The starting design is an antibody Fv that sits against a translation elongation factor EFTu-like domain-containing protein from Mycobacteriaceae, mainly through its three VH CDR loops and CDR-L1. All structures and outcomes here are computed predictions, with no binding measurements behind them.

Target sequence: MFSMPIDDVFYIKGRGVVATGTIAEGSLRVGDQVWIGDRATVVDGIESFRKRRDEASVGDTIGVLFRSLTKAEVDPGAVLTGERGEDRGATFRL

Starting design: VH: EVQLVQSGAEVKKPGESLKISCKGSGYDFDYRSLGWVRQMPGKGLEWMGMIQPYASSTRYSPSFQGQVTISADKSITTAYLQWSSLKASDTAMYYCARKIAYSGGKASMPWGQGTLVTVSS VL: DIVMTQTPLSSPVTLGQPASISCRSSQSLVGSGGNTFLSWLQQRPGQPPRLLIYKVSDRASGVPDRFSGSGAGTDFTLKISRVEAEDVGVYYCMQSLGGLYTFGGGTKVEIK

Folding the sequences together gives this model.
């Protein structure tokens, strides 16, 4: 199971909403289906230290890009959740 | 260890410009917002505004909009607060503080040590 | 802006006795994930503020358990069960729900 408490949320014009945090459990890949409460969405990007990444794991501090969300749909202190553990069994949305 | 280290105390005259700094270390400076807080002598805390360094996005509390400029230089992990023309009423202690982060177990909100700005004739 | 109203302004306390500080927000501080973004800061004389309590009742690292937070909706309380000399200072409630934080007016705790 993936989880990441959201520390900050900001909008980048032309790219979308970024939620930052440190992964508490599991792993994340670009294209994964994830949840904020009952709202499902898809990871559109992962960044750390200005570098684009395809994946991240527990202990990584990252920014997660969402092209399909507005800033009002994500609050700091919410928890981003997903099904990807430390194995490769995670399911993509849609 | 997360640290916020501010520039030293300033003594200025009304009408002079000033730029004070806050250097962050021990965390991802780009991905955490940082704010500036004013404390006038004997008074409480006032959130002046904040910057998200990655987006270069600033927001100001209404009473500070147009009164100061907040900026950052990501290459040296440093945020700035600046005045184009100081007033005597700008005499205060100025803190930088990183916004609360919830990751890593217990939440944290590091503060700088403060920069005393004195503006007098 | 979310207005934070804090009482009392001053709380003189005998060593070893409890202190209680109230804070009211002008609107709900509950975020989309169900957490309430009310924090308490402590500012000891001559020092910068430090985070004391977050999410209403969670203690920050190094904060002794004589400090407790409670509340719901828009009404919150910080309690010090037995005031010690090192607890002298000014306490602020703070909302962190919005992108711009706001503070209560502060409560000075002092030994009488």
């Amino acid at each position: 199971m993936f989880s990441m408490p959201i520390d900050d949320v900001f909008y980048i014009k032309g790219r979308g909403v970024v939620a930052t945090g440190t992964i508490a459990e599991g792993s994340l890949r670009v294209g994964d289906q994830v949840w904020i409460g009952d709202r499902a969405t898809v990871v559109d990007g992962i960044e750390s230290f200005r570098k684009r990444r395809d994946e991240a794991s527990v202990g990584d501090t990252i920014g997660v890009l969402f092209r399909s969300l507005t800033k009002a749909e994500v609050d700091p202190g919410a928890v981003l959740t997903g099904e990807r553990g430390e194995d490769r069994g995670a399911t993509f949305r849609l | 260890e997360v640290q916020l280290v501010q520039s030293g105390a300033e003594v200025k005259k009304p009408g002079e410009s000033l730029k004070i700094s806050c250097k962050g270390s021990g965390y991802d400076f780009d991905y955490r917002s940082l704010g500036w807080v004013r404390q006038m002598p004997g008074k409480g805390l006032e959130w002046m505004g904040m910057i998200q360094p990655y987006a270069s996005s600033t927001r100001y509390s209404p009473s500070f909009q147009g009164q100061v400029t907040i900026s950052a230089d990501k290459s040296i992990t440093t945020a700035y607060l600046q005045w184009s023309s100081l007033k005597a009423s700008d005499t205060a202690m100025y803190y930088c503080a990183r916004k609360i982060a919830y990751s890593g177990g217990k939440a944290s909100m590091p503060w700088g040590q403060g920069t005393l700005v004195t503006v007098s004739s | 802006d979310i207005v934070m109203t804090q009482t009392p302004l001053s709380s003189p306390v005998t060593l070893g006795q409890p202190a209680s500080i109230s804070c009211r927000s002008s609107q709900s501080l509950v975020g989309s994930g169900g957490n309430t973004f009310l924090s308490w800061l402590q500012q000891r004389p001559g020092q910068p503020p430090r985070l004391l309590i977050y999410k209403v009742s969670d203690r920050a690292s190094g904060v002794p358990d004589r400090f407790s937070g409670s509340g719901a909706g828009t009404d919150f309380t910080l309690k010090i069960s037995r005031v010690e000399a090192e607890d002298v200072g000014v306490y602020y409630c703070m909302q962190s729900l919005g992108g711009l934080y706001t503070f209560g007016g502060g409560t000075k705790v002092e030994i009488k």

Numbering is sequential along each chain. Binder residues are marked VH or VL, and all others belong to the target. CDR-H3 meets Asp7, VH Ser33 hydrogen-bonds to Asp8, and CDR-H2 gathers around Phe10. VH Asp30 pairs with Arg50, while CDR-L1 lies along the loop from Asp75 to Gly77. This design is the first running best, and each substitution is made on the running best of the moment.

Should the VH S103H design bind worse than the running best? Yes, it is predicted to bind worse. This CDR-H3 serine hydrogen-bonds to Asp7 and the Thr22 backbone. With histidine, the binder cannot be placed reliably, perhaps because the ring is too bulky here.

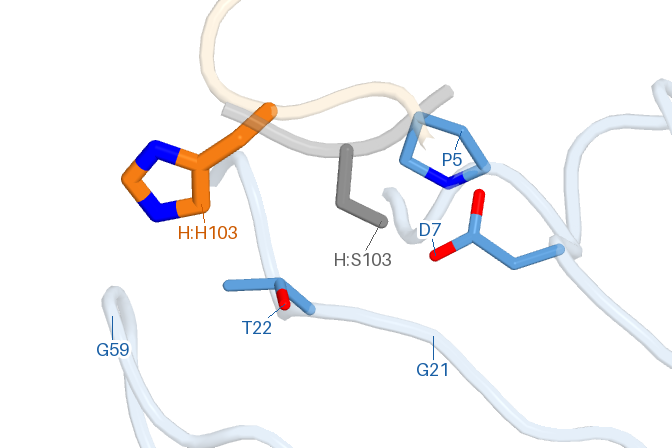
VH S103H near Asp7 and Thr22, with the old side chain gray, the new one orange and target residues blue. Dashes in these pictures mark polar contacts in a single prediction; the text goes by what most predictions agree on, which may be fewer bonds.

True or false: VL G33Q makes a weaker binder? False, predicted binding is stronger, and this becomes the running best. The CDR-L1 glycine has no consistent contact. Glutamine rests against Ile36, Asp75 and Ala78, and its amide hydrogen-bonds to the backbones of Glu73 and Asp75, which probably explains the gain.

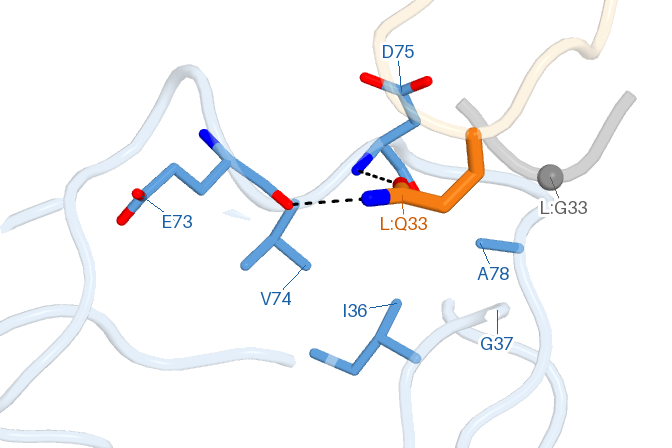
VL G33Q beside target Ile36, Glu73, Asp75 and Ala78.

Is VH Y54L bad news for binding? It is predicted to be neither good nor bad, so tyrosine stays. Leucine keeps this CDR-H2 position against Phe10 but gives up contact with Ile12 and hydrogen bonds to Arg15 and Glu47. Covering Phe10 may be the main job here.

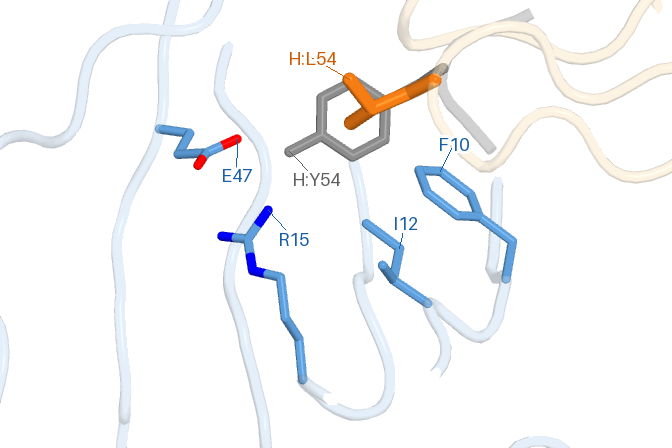
VH Y54L with target Phe10, Ile12, Arg15 and Glu47.

Is VH Q52F expected to increase affinity? No, a decrease is expected. Like glutamine, the new CDR-H2 ring touches Phe10, and it also reaches Thr20. However, VH Ser33 loses its backbone hydrogen bond to Asp8 and VH Tyr54 leaves Phe10, suggesting that the ring unsettles its neighbors.

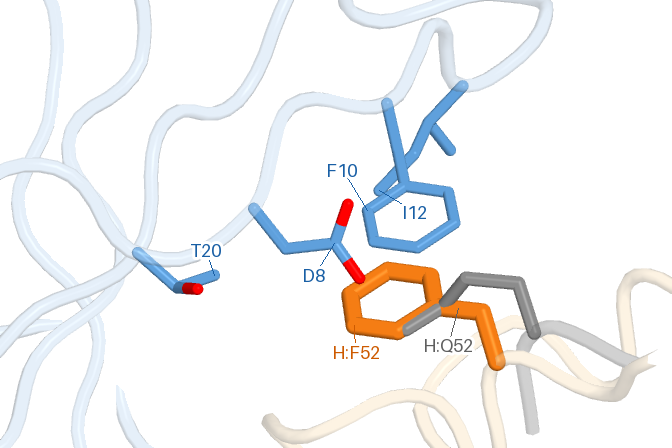
VH Q52F among target Asp8, Phe10 and Thr20.

Would the binder bind better or worse after VL Q33W? Worse, by prediction. Tryptophan spreads across more of the target, reaching Gly37 and Arg39, but lacks glutamine's hydrogen bond to the Asp75 backbone. VL Lys55 also stops resting against Gly77. The extra surface apparently cannot repay these losses.

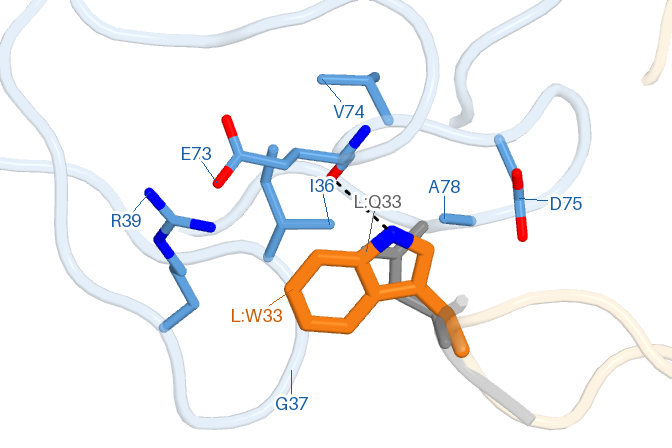
VL Q33W near target Ile36, Gly37, Arg39 and Asp75.

Does VL F37Y strengthen or weaken the complex? It strengthens the modelled complex and is carried forward. This CDR-L1 ring still lies against Asp75 and Pro76, and its new hydroxyl hydrogen-bonds to the Pro76 backbone. The likely benefit is a polar bond gained without sacrificing packing.

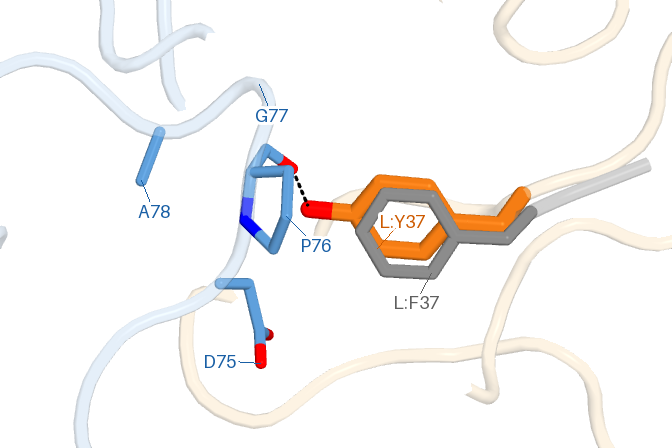
VL F37Y beside target Asp75, Pro76 and Gly77.

Should the VH Y102K design bind worse than the running best? Yes, it is predicted to be far worse. The CDR-H3 tyrosine covers Pro76 and Gly77 while its backbone bonds to Asp7. The lysine design has no dependable modelled placement; a flexible, charged chain may be a poor replacement for a flat ring against this loop.

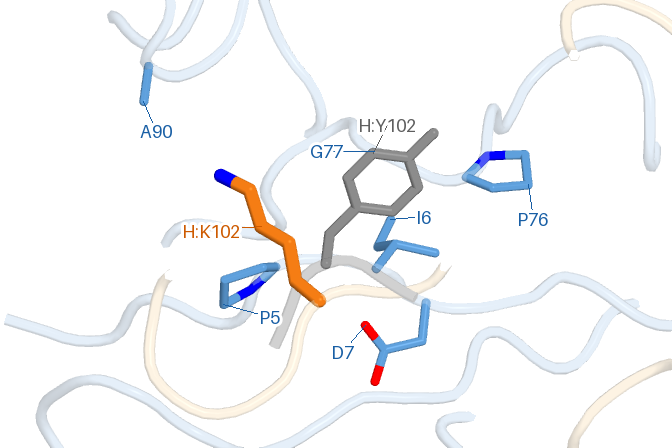
VH Y102K laid onto the earlier design's pose, with target Asp7, Pro76 and Gly77.

True or false: VH S33K weakens binding? True, predicted binding is much weaker. In CDR-H1, lysine keeps the backbone hydrogen bond to Asp8 but loses the one from serine's hydroxyl, and it brings positive charge close to Lys71. These costs seem to outweigh a new salt bridge between VH Lys99 and Asp8.

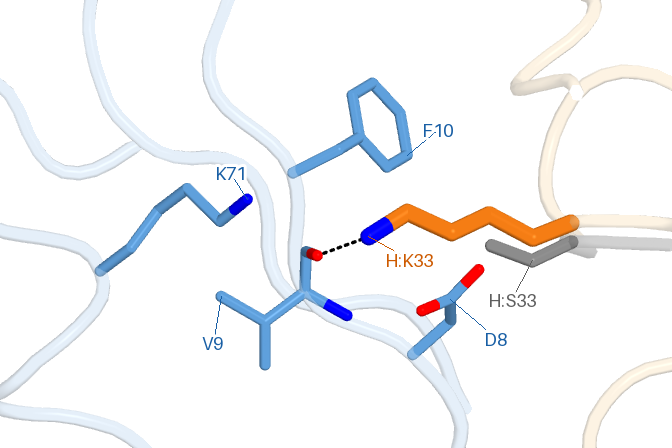
VH S33K with target Asp8, Phe10 and Lys71.

Is VH Q52F bad news with VL Tyr37 in place? Yes, the predicted loss is large. In this running best, the glutamine hydrogen-bonds to Lys71 and the Val9 backbone. Phenylalanine touches Phe10 and Thr20 but can make neither bond, and VL Asn35 loses its bond to Gly77. Contacts gained elsewhere apparently fail to compensate.

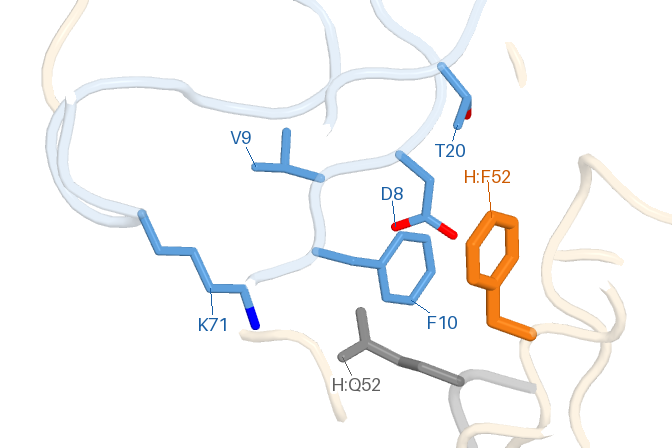
VH Q52F near target Val9, Phe10, Thr20 and Lys71.

Is VH D30T expected to raise affinity? No, it is expected to lower it. The CDR-H1 aspartate forms a salt bridge with Arg50, which neutral threonine only grazes. VH Tyr31 also loses contact with Ile62. The missing charge pair is the likeliest cause.

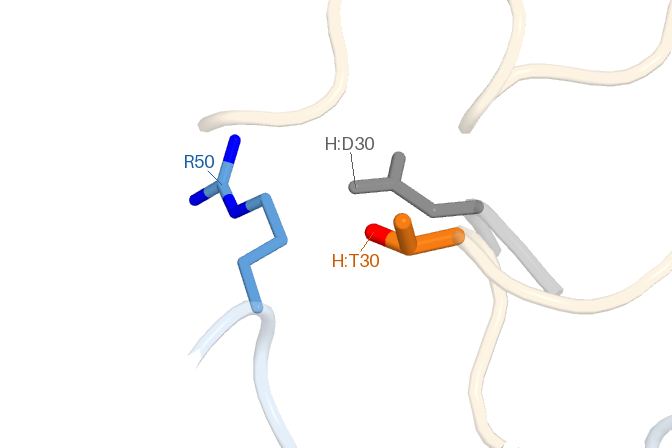
VH D30T beside target Arg50.

Would binding be better or worse after VL Q33G? Worse, according to the prediction. Glycine bonds to Asp75 through its own backbone, but has no side chain to reach Ile36 and Ala78 or to replace the amide's hydrogen bonds. This agrees with the earlier gain from the opposite substitution.

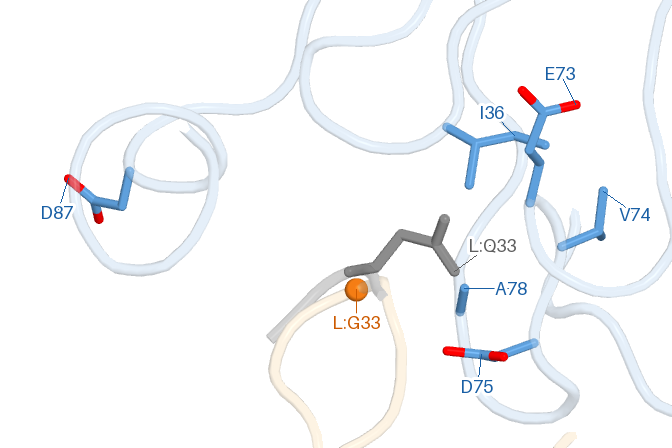
VL Q33G with target Ile36, Glu73, Asp75 and Ala78.

Does VH R32Q strengthen or weaken the complex? It is predicted to strengthen it, giving a new running best. This CDR-H1 position still touches Asp7 but loses its salt bridge there and its hydrogen bond to Thr20. Neighboring VH Tyr31 gains a hydrogen bond to the Glu47 backbone, though the contacts alone do not clearly explain the improvement.

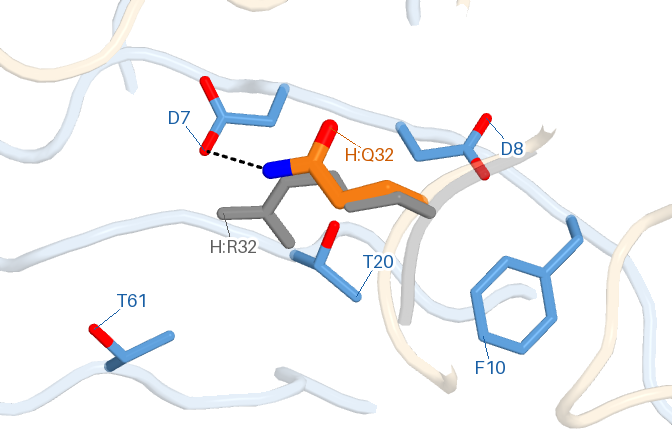
VH R32Q near target Asp7, Asp8 and Thr20.

Should the VH Q52H design bind worse than the running best? Yes, computed binding is far worse. Histidine stays against Phe10 but lacks the hydrogen bond that glutamine now makes to Asp8, and VH Tyr31 parts from Thr61. As with phenylalanine, a rigid ring seems unable to stand in for the flexible amide.

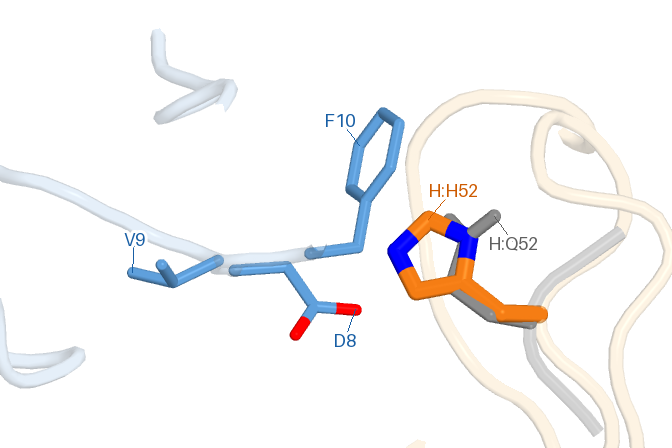
VH Q52H with target Asp8, Val9 and Phe10.

True or false: VH S57E makes a weaker binder? False, it is predicted to make a stronger one, and the substitution is kept. The CDR-H2 serine has no lasting contact, whereas glutamate forms a salt bridge with Lys71. A negative charge plausibly suits a spot where VH Arg59 also sits near that lysine. The gain comes despite VL Gln33 losing its packing against Asp75.

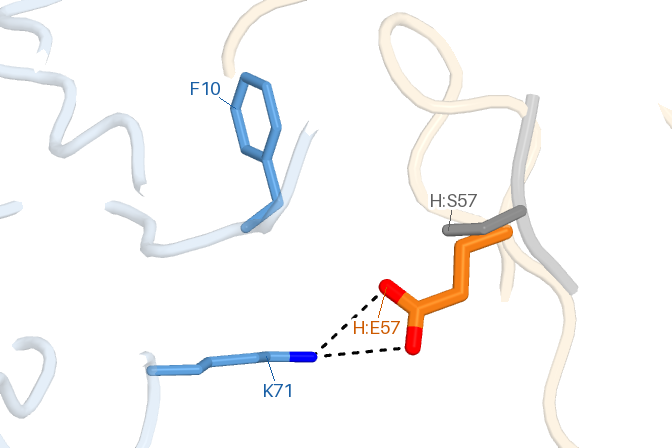
VH S57E beside target Phe10 and Lys71.

Is VL Q33L bad news for binding? Yes, predicted binding falls. Leucine still touches Ile36 but loses Ala78, and its nonpolar side chain cannot bond to the Glu73 and Asp75 backbones. VL Ser32 gains a hydrogen bond to Asp75, while VL Tyr37 loses contact with that residue.

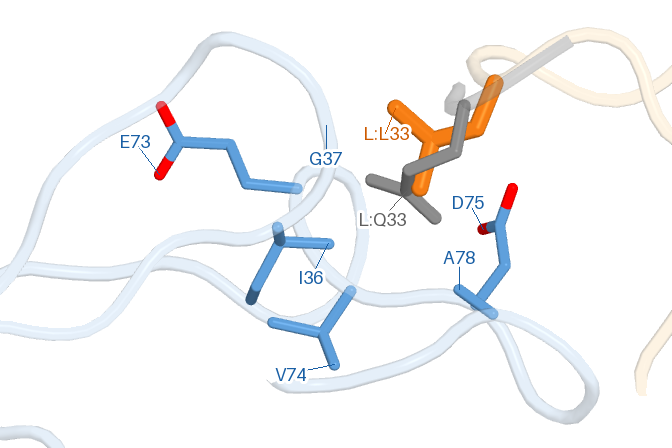
VL Q33L near target Ile36, Glu73, Asp75 and Ala78.

Is VH S103N expected to increase affinity? No, a drop is expected. Asparagine preserves the hydrogen bonds to Asp7 but loses the one to the Thr22 backbone. Together with the histidine result, this suggests a site suited to serine's small hydroxyl.

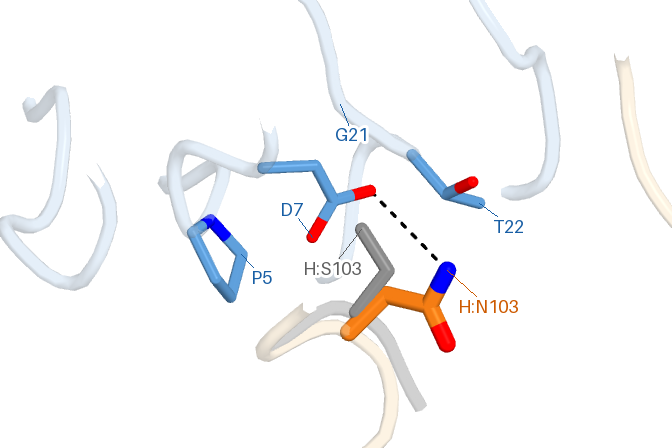
VH S103N with target Asp7, Gly21 and Thr22.

The best design overall carries VH R32Q, VH S57E, VL G33Q and VL F37Y. It is predicted to bind far better than the start, with a confidently modelled interface.

Its sequence: VH: EVQLVQSGAEVKKPGESLKISCKGSGYDFDYQSLGWVRQMPGKGLEWMGMIQPYASETRYSPSFQGQVTISADKSITTAYLQWSSLKASDTAMYYCARKIAYSGGKASMPWGQGTLVTVSS VL: DIVMTQTPLSSPVTLGQPASISCRSSQSLVGSQGNTYLSWLQQRPGQPPRLLIYKVSDRASGVPDRFSGSGAGTDFTLKISRVEAEDVGVYYCMQSLGGLYTFGGGTKVEIK

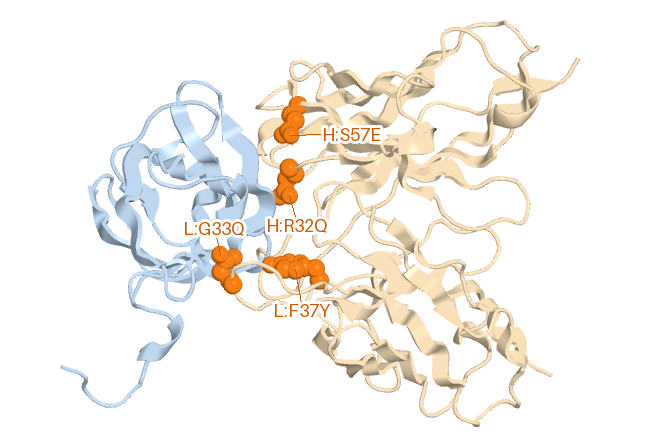
The whole final complex, with the target pale blue, the binder pale orange and side chains that differ from the start as orange spheres.

Against this target, the predictions favor small hydrogen-bonding side chains at Asp7 and Asp8, supplied by VH Ser103 and VH Ser33. Near Phe10 they favor a flexible amide at VH 52, while VH 54 accepts tyrosine or leucine. The stretch from Glu73 to Ala78 suits the rings of VH Tyr102 and VL Tyr37, with VL Tyr37 and VL Gln33 also bonding to its backbone. Acidic residues at VH 30 and VH 57 answer Arg50 and Lys71, although not every salt bridge is worth keeping: glutamine outperforms arginine at VH 32.

The predictions argue against rings at VH 52, larger replacements for VH Ser103, lysine at VH 33 or VH 102, and removing the charge at VH 30. They also disfavor trading VL Gln33 for glycine or a hydrophobic side chain, even one that touches more of the target.